Substitutions in a nanobody against the toxin RelE

The target was the addiction module toxin RelE: MREIDITEECLEFIDKQDDRVSLKFFQLIEVIGEIKIVNSNFLKKLQSTQFYELRIKAGNEYRIVIFAIDHLNFAECTKAVCLCGFQKKGTKDYKKVIKQAERILEDYQKEK

The starting nanobody, numbered sequentially along its chain: QVQLVESGGGLVRTGGSLRLSCAASGSSSIILAAKWYRQAPGLQREWIATIIGNDYIEYASSVEGRFTGSRENEETVYLYLNNLEPEDTAVYYCEVFIYKDLKYYWGQGTQVTVSS

Here is the predicted structure of the unmutated complex.
């Protein structure tokens, strides 16, 4: 019920990971595309930002930064985009990731 | 190429049960998601269940409580049909999303016939 787009930047990140991560990523993409209310174990709002994070556990922990294009509330949005990803190691450094995600979103919106 | 083999259909009396199977074959045929449909003669295809990994299962209201979807392994999904009624008579199809090429594939269908 929800269209999920994936940027080249996000795909490049996923392609660098092993198959366990890639398999789980695409499985979770189907989950967030089909399910209106996504379990917070998989998808969480990044507080004080315009983004959500998709949470992938496949040996290590990974995060994908997501923007809900047509609605602030993910449950109500019909279109979202995966912008970039990172491996979560210990204490998170979201400042740099959010700045990266903002830059990628700006480019995405210009290209349509 | 990926091939889907549906099986488990047949003739059963009202109140009976069947287990349908949908198996993907071919190199690296990991099923990410599976959808079950059915089509009775002269009717439109009806969605009946969706299974995504181990995290999500949803049923159409017409079969909820009677049908149960499950995943055998990465290449095989099941649909358990319980308390069958004559109106459940249809060809049952699976549509699966395969990891290797990120495409949906359809099976050819398996006939379920429920007699009075």
């Amino acid at each position: 019920m929800r269209e999920i787009d994936i940027t080249e930047e996000c795909l490049e990140f996923i392609d660098k990971q092993d198959d366990r991560v890639s398999l789980k990523f695409f499985q979770l993409i189907e989950v967030i595309g089909e399910i209106k209310i996504v379990n917070s174990n998989f998808l969480k709002k990044l507080q004080s930002t315009q983004f959500y994070e998709l949470r992938i556990k496949a040996g290590n922990e990974y995060r994908i930064v997501i923007f809900a294009i047509d609605h602030l509330n993910f449950a109500e949005c019909t279109k979202a985009v995966c912008l970039c990803g990172f491996q979560k190691k210990g204490t998170k450094d979201y400042k740099k990731v959010i700045k990266q995600a903002e830059r990628i979103l700006e480019d995405y919106q210009k290209e349509k | 190429q990926v091939q889907l083999v549906e099986s488990g259909g047949g003739l059963v009396r009202t109140g009976g049960s069947l287990r349908l199977s949908c198996a993907a074959s071919g190199s690296s045929s990991i099923i990410l998601a599976a959808k079950w449909y059915r089509q009775a003669p002269g009717l439109q295809r009806e969605w009946i269940a969706t299974i995504i990994g181990n995290d999500y299962i949803e049923y159409a209201s017409s079969v909820e409580g009677r049908f149960t979807g499950s995943r055998e392994n990465e290449e095989t999904v099941y649909l358990y049909l319980n308390n069958l009624e004559p109106e459940d008579t249809a060809v049952y199809y699976c549509e699966v999303f395969i990891y290797k090429d990120l495409k949906y594939y359809w099976g050819q269908g398996t006939q379920v016939t429920v007699s009075s």

Every structure and outcome here was computed, and none was confirmed by experiment.

The first design changed leucine 32 to asparagine in the binder's CDR1, and predicted affinity was compromised. Leu32 had packed against the target's Leu23, Phe26 and Gln27, whereas the variant could not be placed with confidence. A polar amide probably suited this largely hydrophobic patch poorly, so leucine stayed.

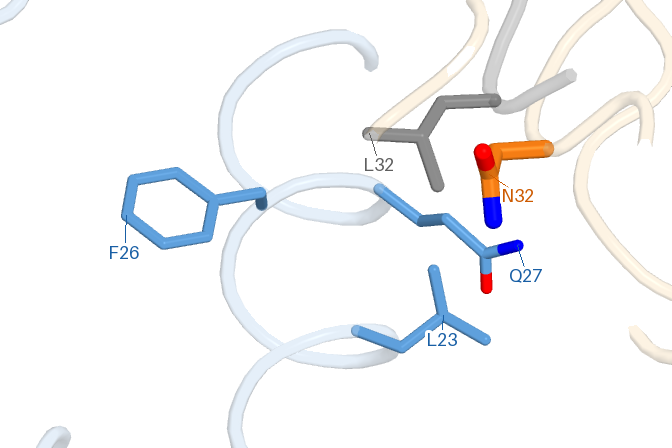
Leucine 32 to asparagine near Leu23, Phe26 and Gln27, with the old side chain gray, the new one orange and target residues blue. The close-ups each come from a single predicted structure, whose polar contacts are dashed; some don't hold up in repeat predictions, and the text doesn't count them.

Changing tyrosine 104 to arginine in CDR3 strengthened predicted binding. The tyrosine's hydrogen bond to the target's Glu30 became a salt bridge, and the binder's Tyr99 gained packing against target Phe26. Pairing a positive charge with the carboxylate plausibly explained the gain. This design became the parent.

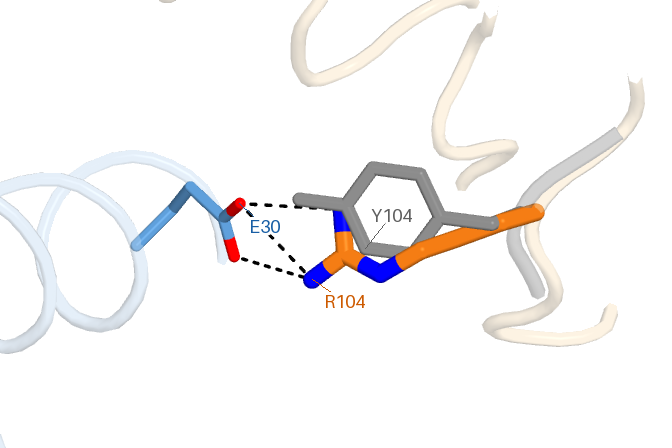
Tyrosine 104 to arginine, shown with the target's Glu30.

Taking the new arginine 104 to serine was predicted to be a major setback. Arginine had paired with Glu30 on the target, and with serine no reliable binding arrangement emerged. Serine was probably too short to reach a carboxylate that both tyrosine and arginine had engaged. Arginine was retained.

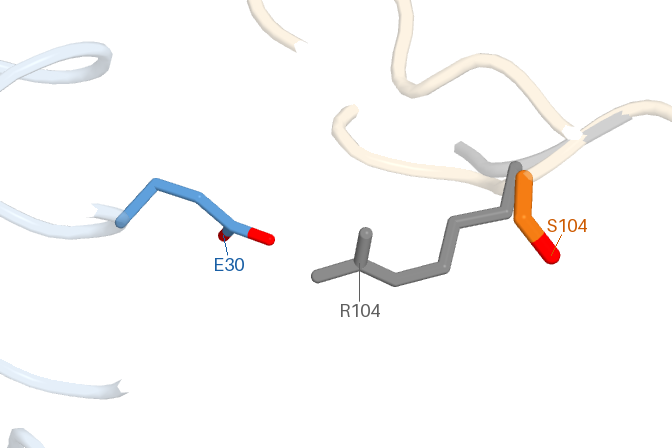
Arginine 104 to serine, laid onto the earlier design's pose, with the target's Glu30.

Next door, lysine 103 to arginine was a probable improvement in the modelled complex. Both side chains are positively charged and neither touched the target consistently, so the contacts did not explain the gain. The substitution was carried into the new parent.

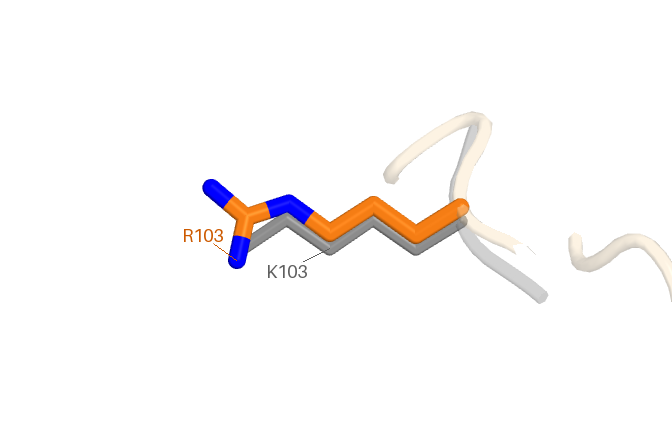
Lysine 103 to arginine, with no target residue close enough to be drawn.

With leucine 102 changed to arginine, also in CDR3, the modelled complex seemed more loosely bound. Arginine still lay against the target's Phe26, as leucine had, but may have been a poorer partner for the nonpolar ring. The parent's salt bridge from binder Lys100 to target Asp19 also disappeared, though that need not have caused the decline. Leucine was kept.

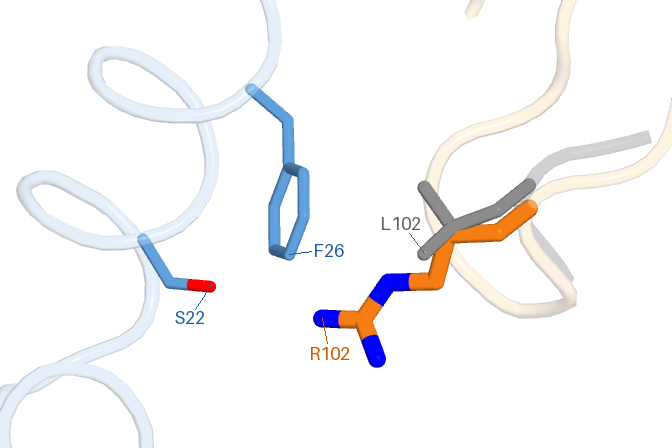
Leucine 102 to arginine, shown with the target's Ser22 and Phe26.

For leucine 102 to phenylalanine, predicted affinity was essentially unaltered. The new ring took over the packing against target Phe26. This contact apparently accepted an aromatic side chain about as readily as leucine, with no clear reward for the added bulk. The parent stood.

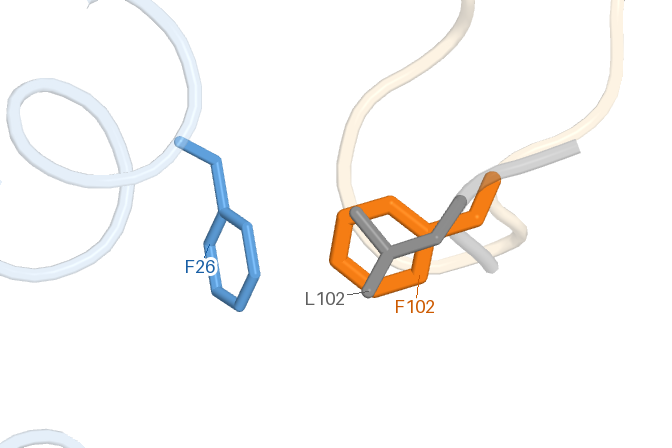
Leucine 102 to phenylalanine, beside the target's Phe26.

In CDR2, the computed consequence of glutamate 58 to tyrosine was stronger binding. The glutamate had made no lasting contact, but tyrosine packed against Ile35 in a target loop. The binder's Tyr56 gave up that same isoleucine and settled against the target's Leu28, Val31 and Phe42. Together the two rings seemed to cover more hydrophobic surface, and this design became the parent.

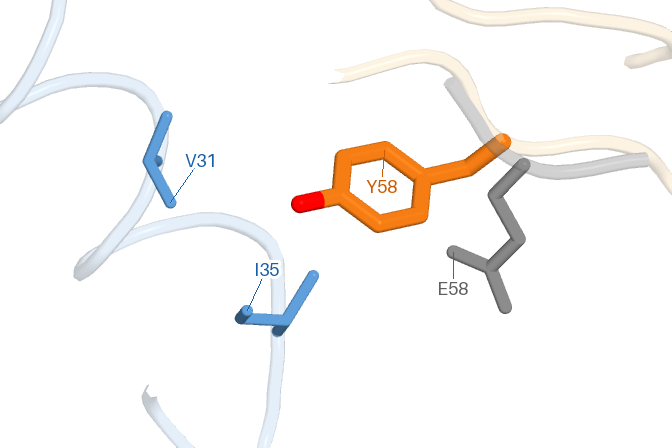
Glutamate 58 to tyrosine, shown with the target's Val31 and Ile35.

Back in CDR3, tyrosine 99 to alanine was predicted to be a severe setback. Tyr99 had hydrogen-bonded to the target's Asp19 and Ser22 while packing against those residues and Leu23. The alanine design had no dependable placement, presumably because a methyl group could replace neither the ring's surface nor its polar contacts. It was discarded.

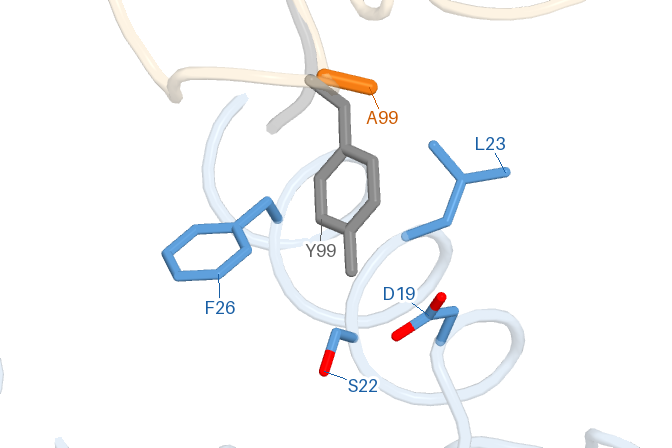
Tyrosine 99 to alanine, near the target's Asp19, Ser22, Leu23 and Phe26.

Isoleucine 52 to tyrosine, in CDR2, brought a large predicted impairment. The isoleucine had nestled against Gln27, Glu30 and Val31 on the target's helical surface, and with tyrosine the complex could not be modelled confidently. The larger ring may simply not have fitted there. Isoleucine remained.

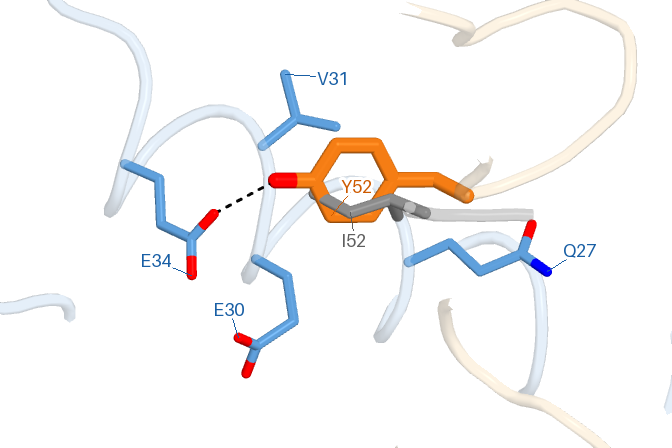
Isoleucine 52 to tyrosine, near the target's Gln27, Glu30, Val31 and Glu34.

With tyrosine 58 changed to phenylalanine, the modelled complex seemed just as tightly bound. Either ring rested on the target's Ile35, which suggested that the earlier gain at this position owed little to the hydroxyl group. The parent kept its tyrosine.

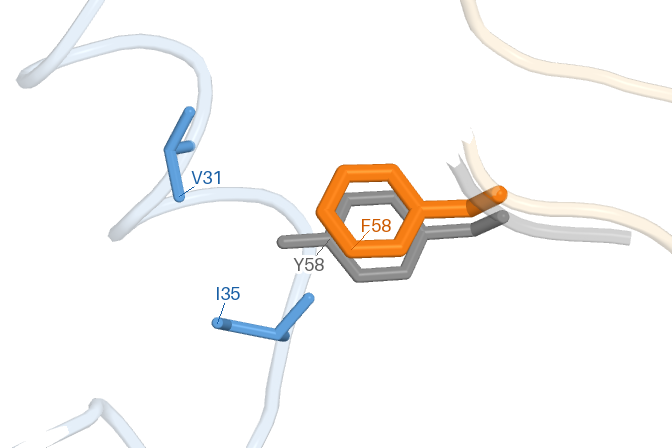
Tyrosine 58 to phenylalanine, shown with the target's Val31 and Ile35.

For tyrosine 99 to glutamate, predicted affinity was badly compromised. In place of the tyrosine's contacts with target Asp19, Ser22 and Leu23, there was no trustworthy arrangement at all. Like alanine, glutamate lacked a ring, and its negative charge may also have been repelled by Asp19. The substitution was dropped.

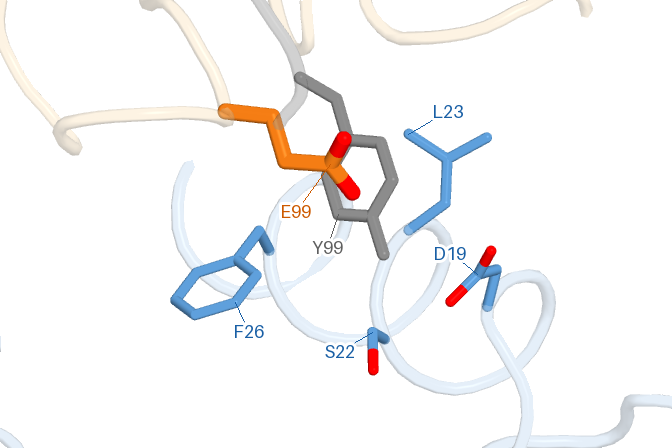
Tyrosine 99 to glutamate, near the target's Asp19, Ser22, Leu23 and Phe26.

In CDR1, leucine 32 to isoleucine was computed to strengthen binding. Isoleucine kept the packing against the target's Phe26 and Gln27 but no longer touched Leu23, so the contacts alone did not account for the gain. Unlike asparagine it preserved the position's hydrophobic character, and its branching may have fitted better. This design became the parent.

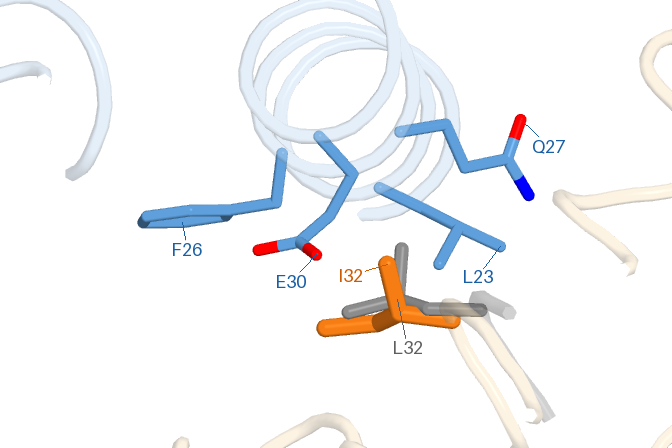
Leucine 32 to isoleucine, shown with the target's Leu23, Phe26, Gln27 and Glu30.

Tyrosine 99 to histidine was likely a wash for predicted binding. Histidine still packed against the target's Asp19, Ser22 and Leu23, kept the hydrogen bond to Ser22 and added one to the Leu23 backbone. It lost the tyrosine's hydrogen bond to Asp19 and its contact with Phe26, and binder Lys100 let go of Asp19. A ring able to hydrogen-bond seemed to supply what alanine and glutamate could not. With no clear gain, tyrosine stayed.

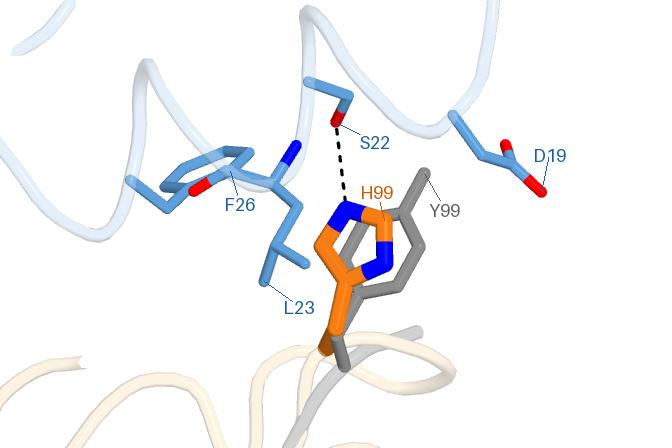
Tyrosine 99 to histidine, near the target's Asp19, Ser22, Leu23 and Phe26.

Leucine 102 to isoleucine was a probable impairment in the modelled complex. Both packed against target Phe26, leaving the difference unexplained by contacts. Since phenylalanine had been tolerated, branching close to the backbone may have been the problem, showing that hydrophobicity alone was not enough. Leucine was retained.

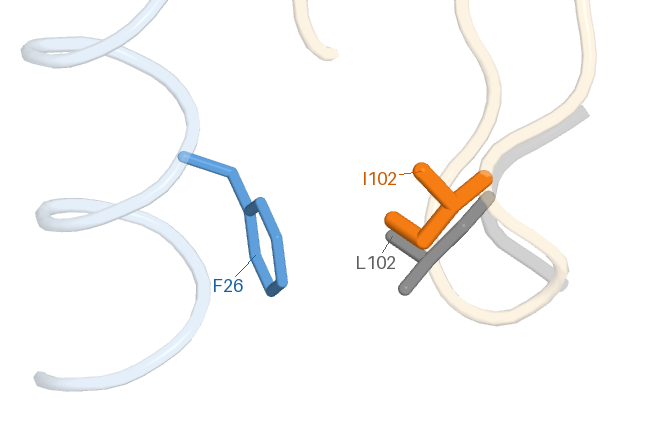
Leucine 102 to isoleucine, beside the target's Phe26.

With phenylalanine 97 changed to lysine in CDR3, the modelled complex seemed less tightly bound. Lysine kept the packing against target Glu30 and even added a salt bridge to it, while the binder's Thr50 lost contact with target Glu34. Because binder Arg104 already paired with Glu30, another charge may have been worth less than the ring it replaced. The parent was unchanged.

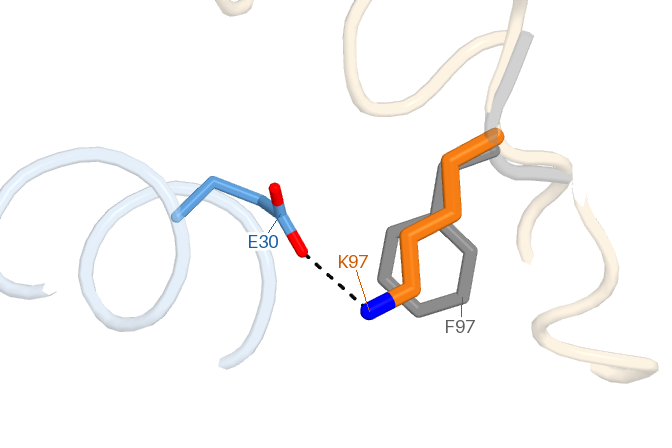
Phenylalanine 97 to lysine, shown with the target's Glu30.

For lysine 100 to serine, in CDR3, predicted affinity stayed about the same. The lysine's salt bridge to target Asp19 vanished, and serine made no persistent contact in its place. That bridge therefore seemed to contribute little, and its loss was unlikely to explain the earlier result with arginine at 102. Lysine was kept.

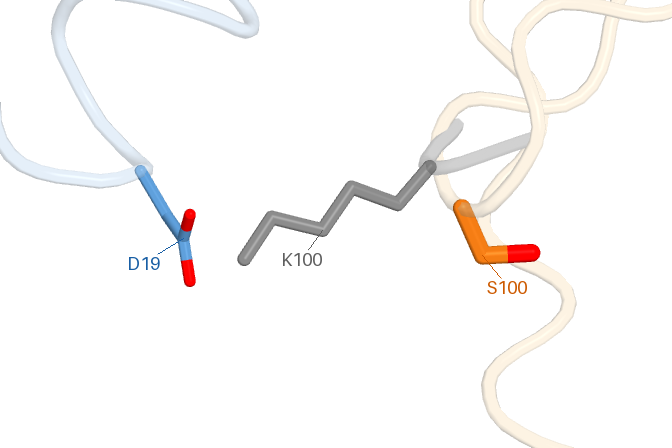
Lysine 100 to serine, shown with the target's Asp19.

The best design overall combined leucine 32 to isoleucine, glutamate 58 to tyrosine, lysine 103 to arginine and tyrosine 104 to arginine. It was predicted to bind far better than the starting nanobody, with a confidently modelled interface.

Its sequence was: QVQLVESGGGLVRTGGSLRLSCAASGSSSIIIAAKWYRQAPGLQREWIATIIGNDYIYYASSVEGRFTGSRENEETVYLYLNNLEPEDTAVYYCEVFIYKDLRRYWGQGTQVTVSS

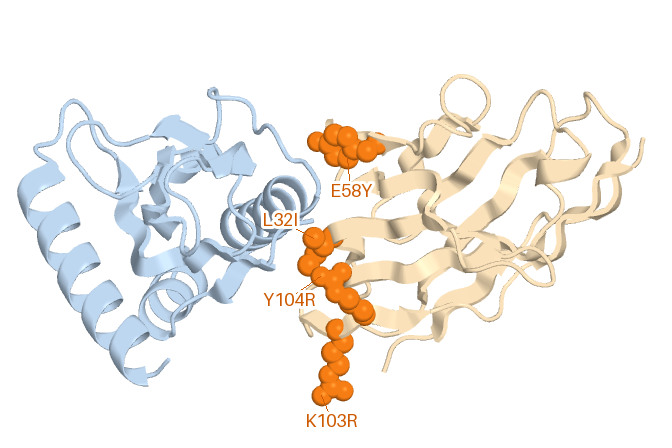
The final complex, with the target pale blue, the binder pale orange and side chains that differ from the start as orange spheres.

Against RelE, the predictions favored well-fitted hydrophobic side chains on the target's helical surface, supported by selected polar contacts. Around the target's Phe26, the binder did best with isoleucine at 32 and leucine or phenylalanine at 102. Position 99 called for a hydrogen-bonding ring, tyrosine or histidine, against target Asp19, Ser22 and Leu23. Target Glu30 was best met by arginine at 104, with phenylalanine at 97 and the compact isoleucine at 52 packed alongside. An aromatic ring at 58 covered target Ile35, with binder Tyr56 on the neighboring hydrophobic patch. Arginine at 103 was favored for no evident reason. Salt bridges from binder Lys35 to target Glu34 and from binder Asp55 to target Lys24 were present at the start and the end but went untested, while the one from Lys100 appeared dispensable.

The predictions most strongly disfavored removing the ring at 99, shortening 104 to serine and enlarging 52 to tyrosine. They also argued against asparagine at 32, arginine or isoleucine at 102, and lysine at 97, where a new salt bridge did not make up for the phenylalanine it displaced.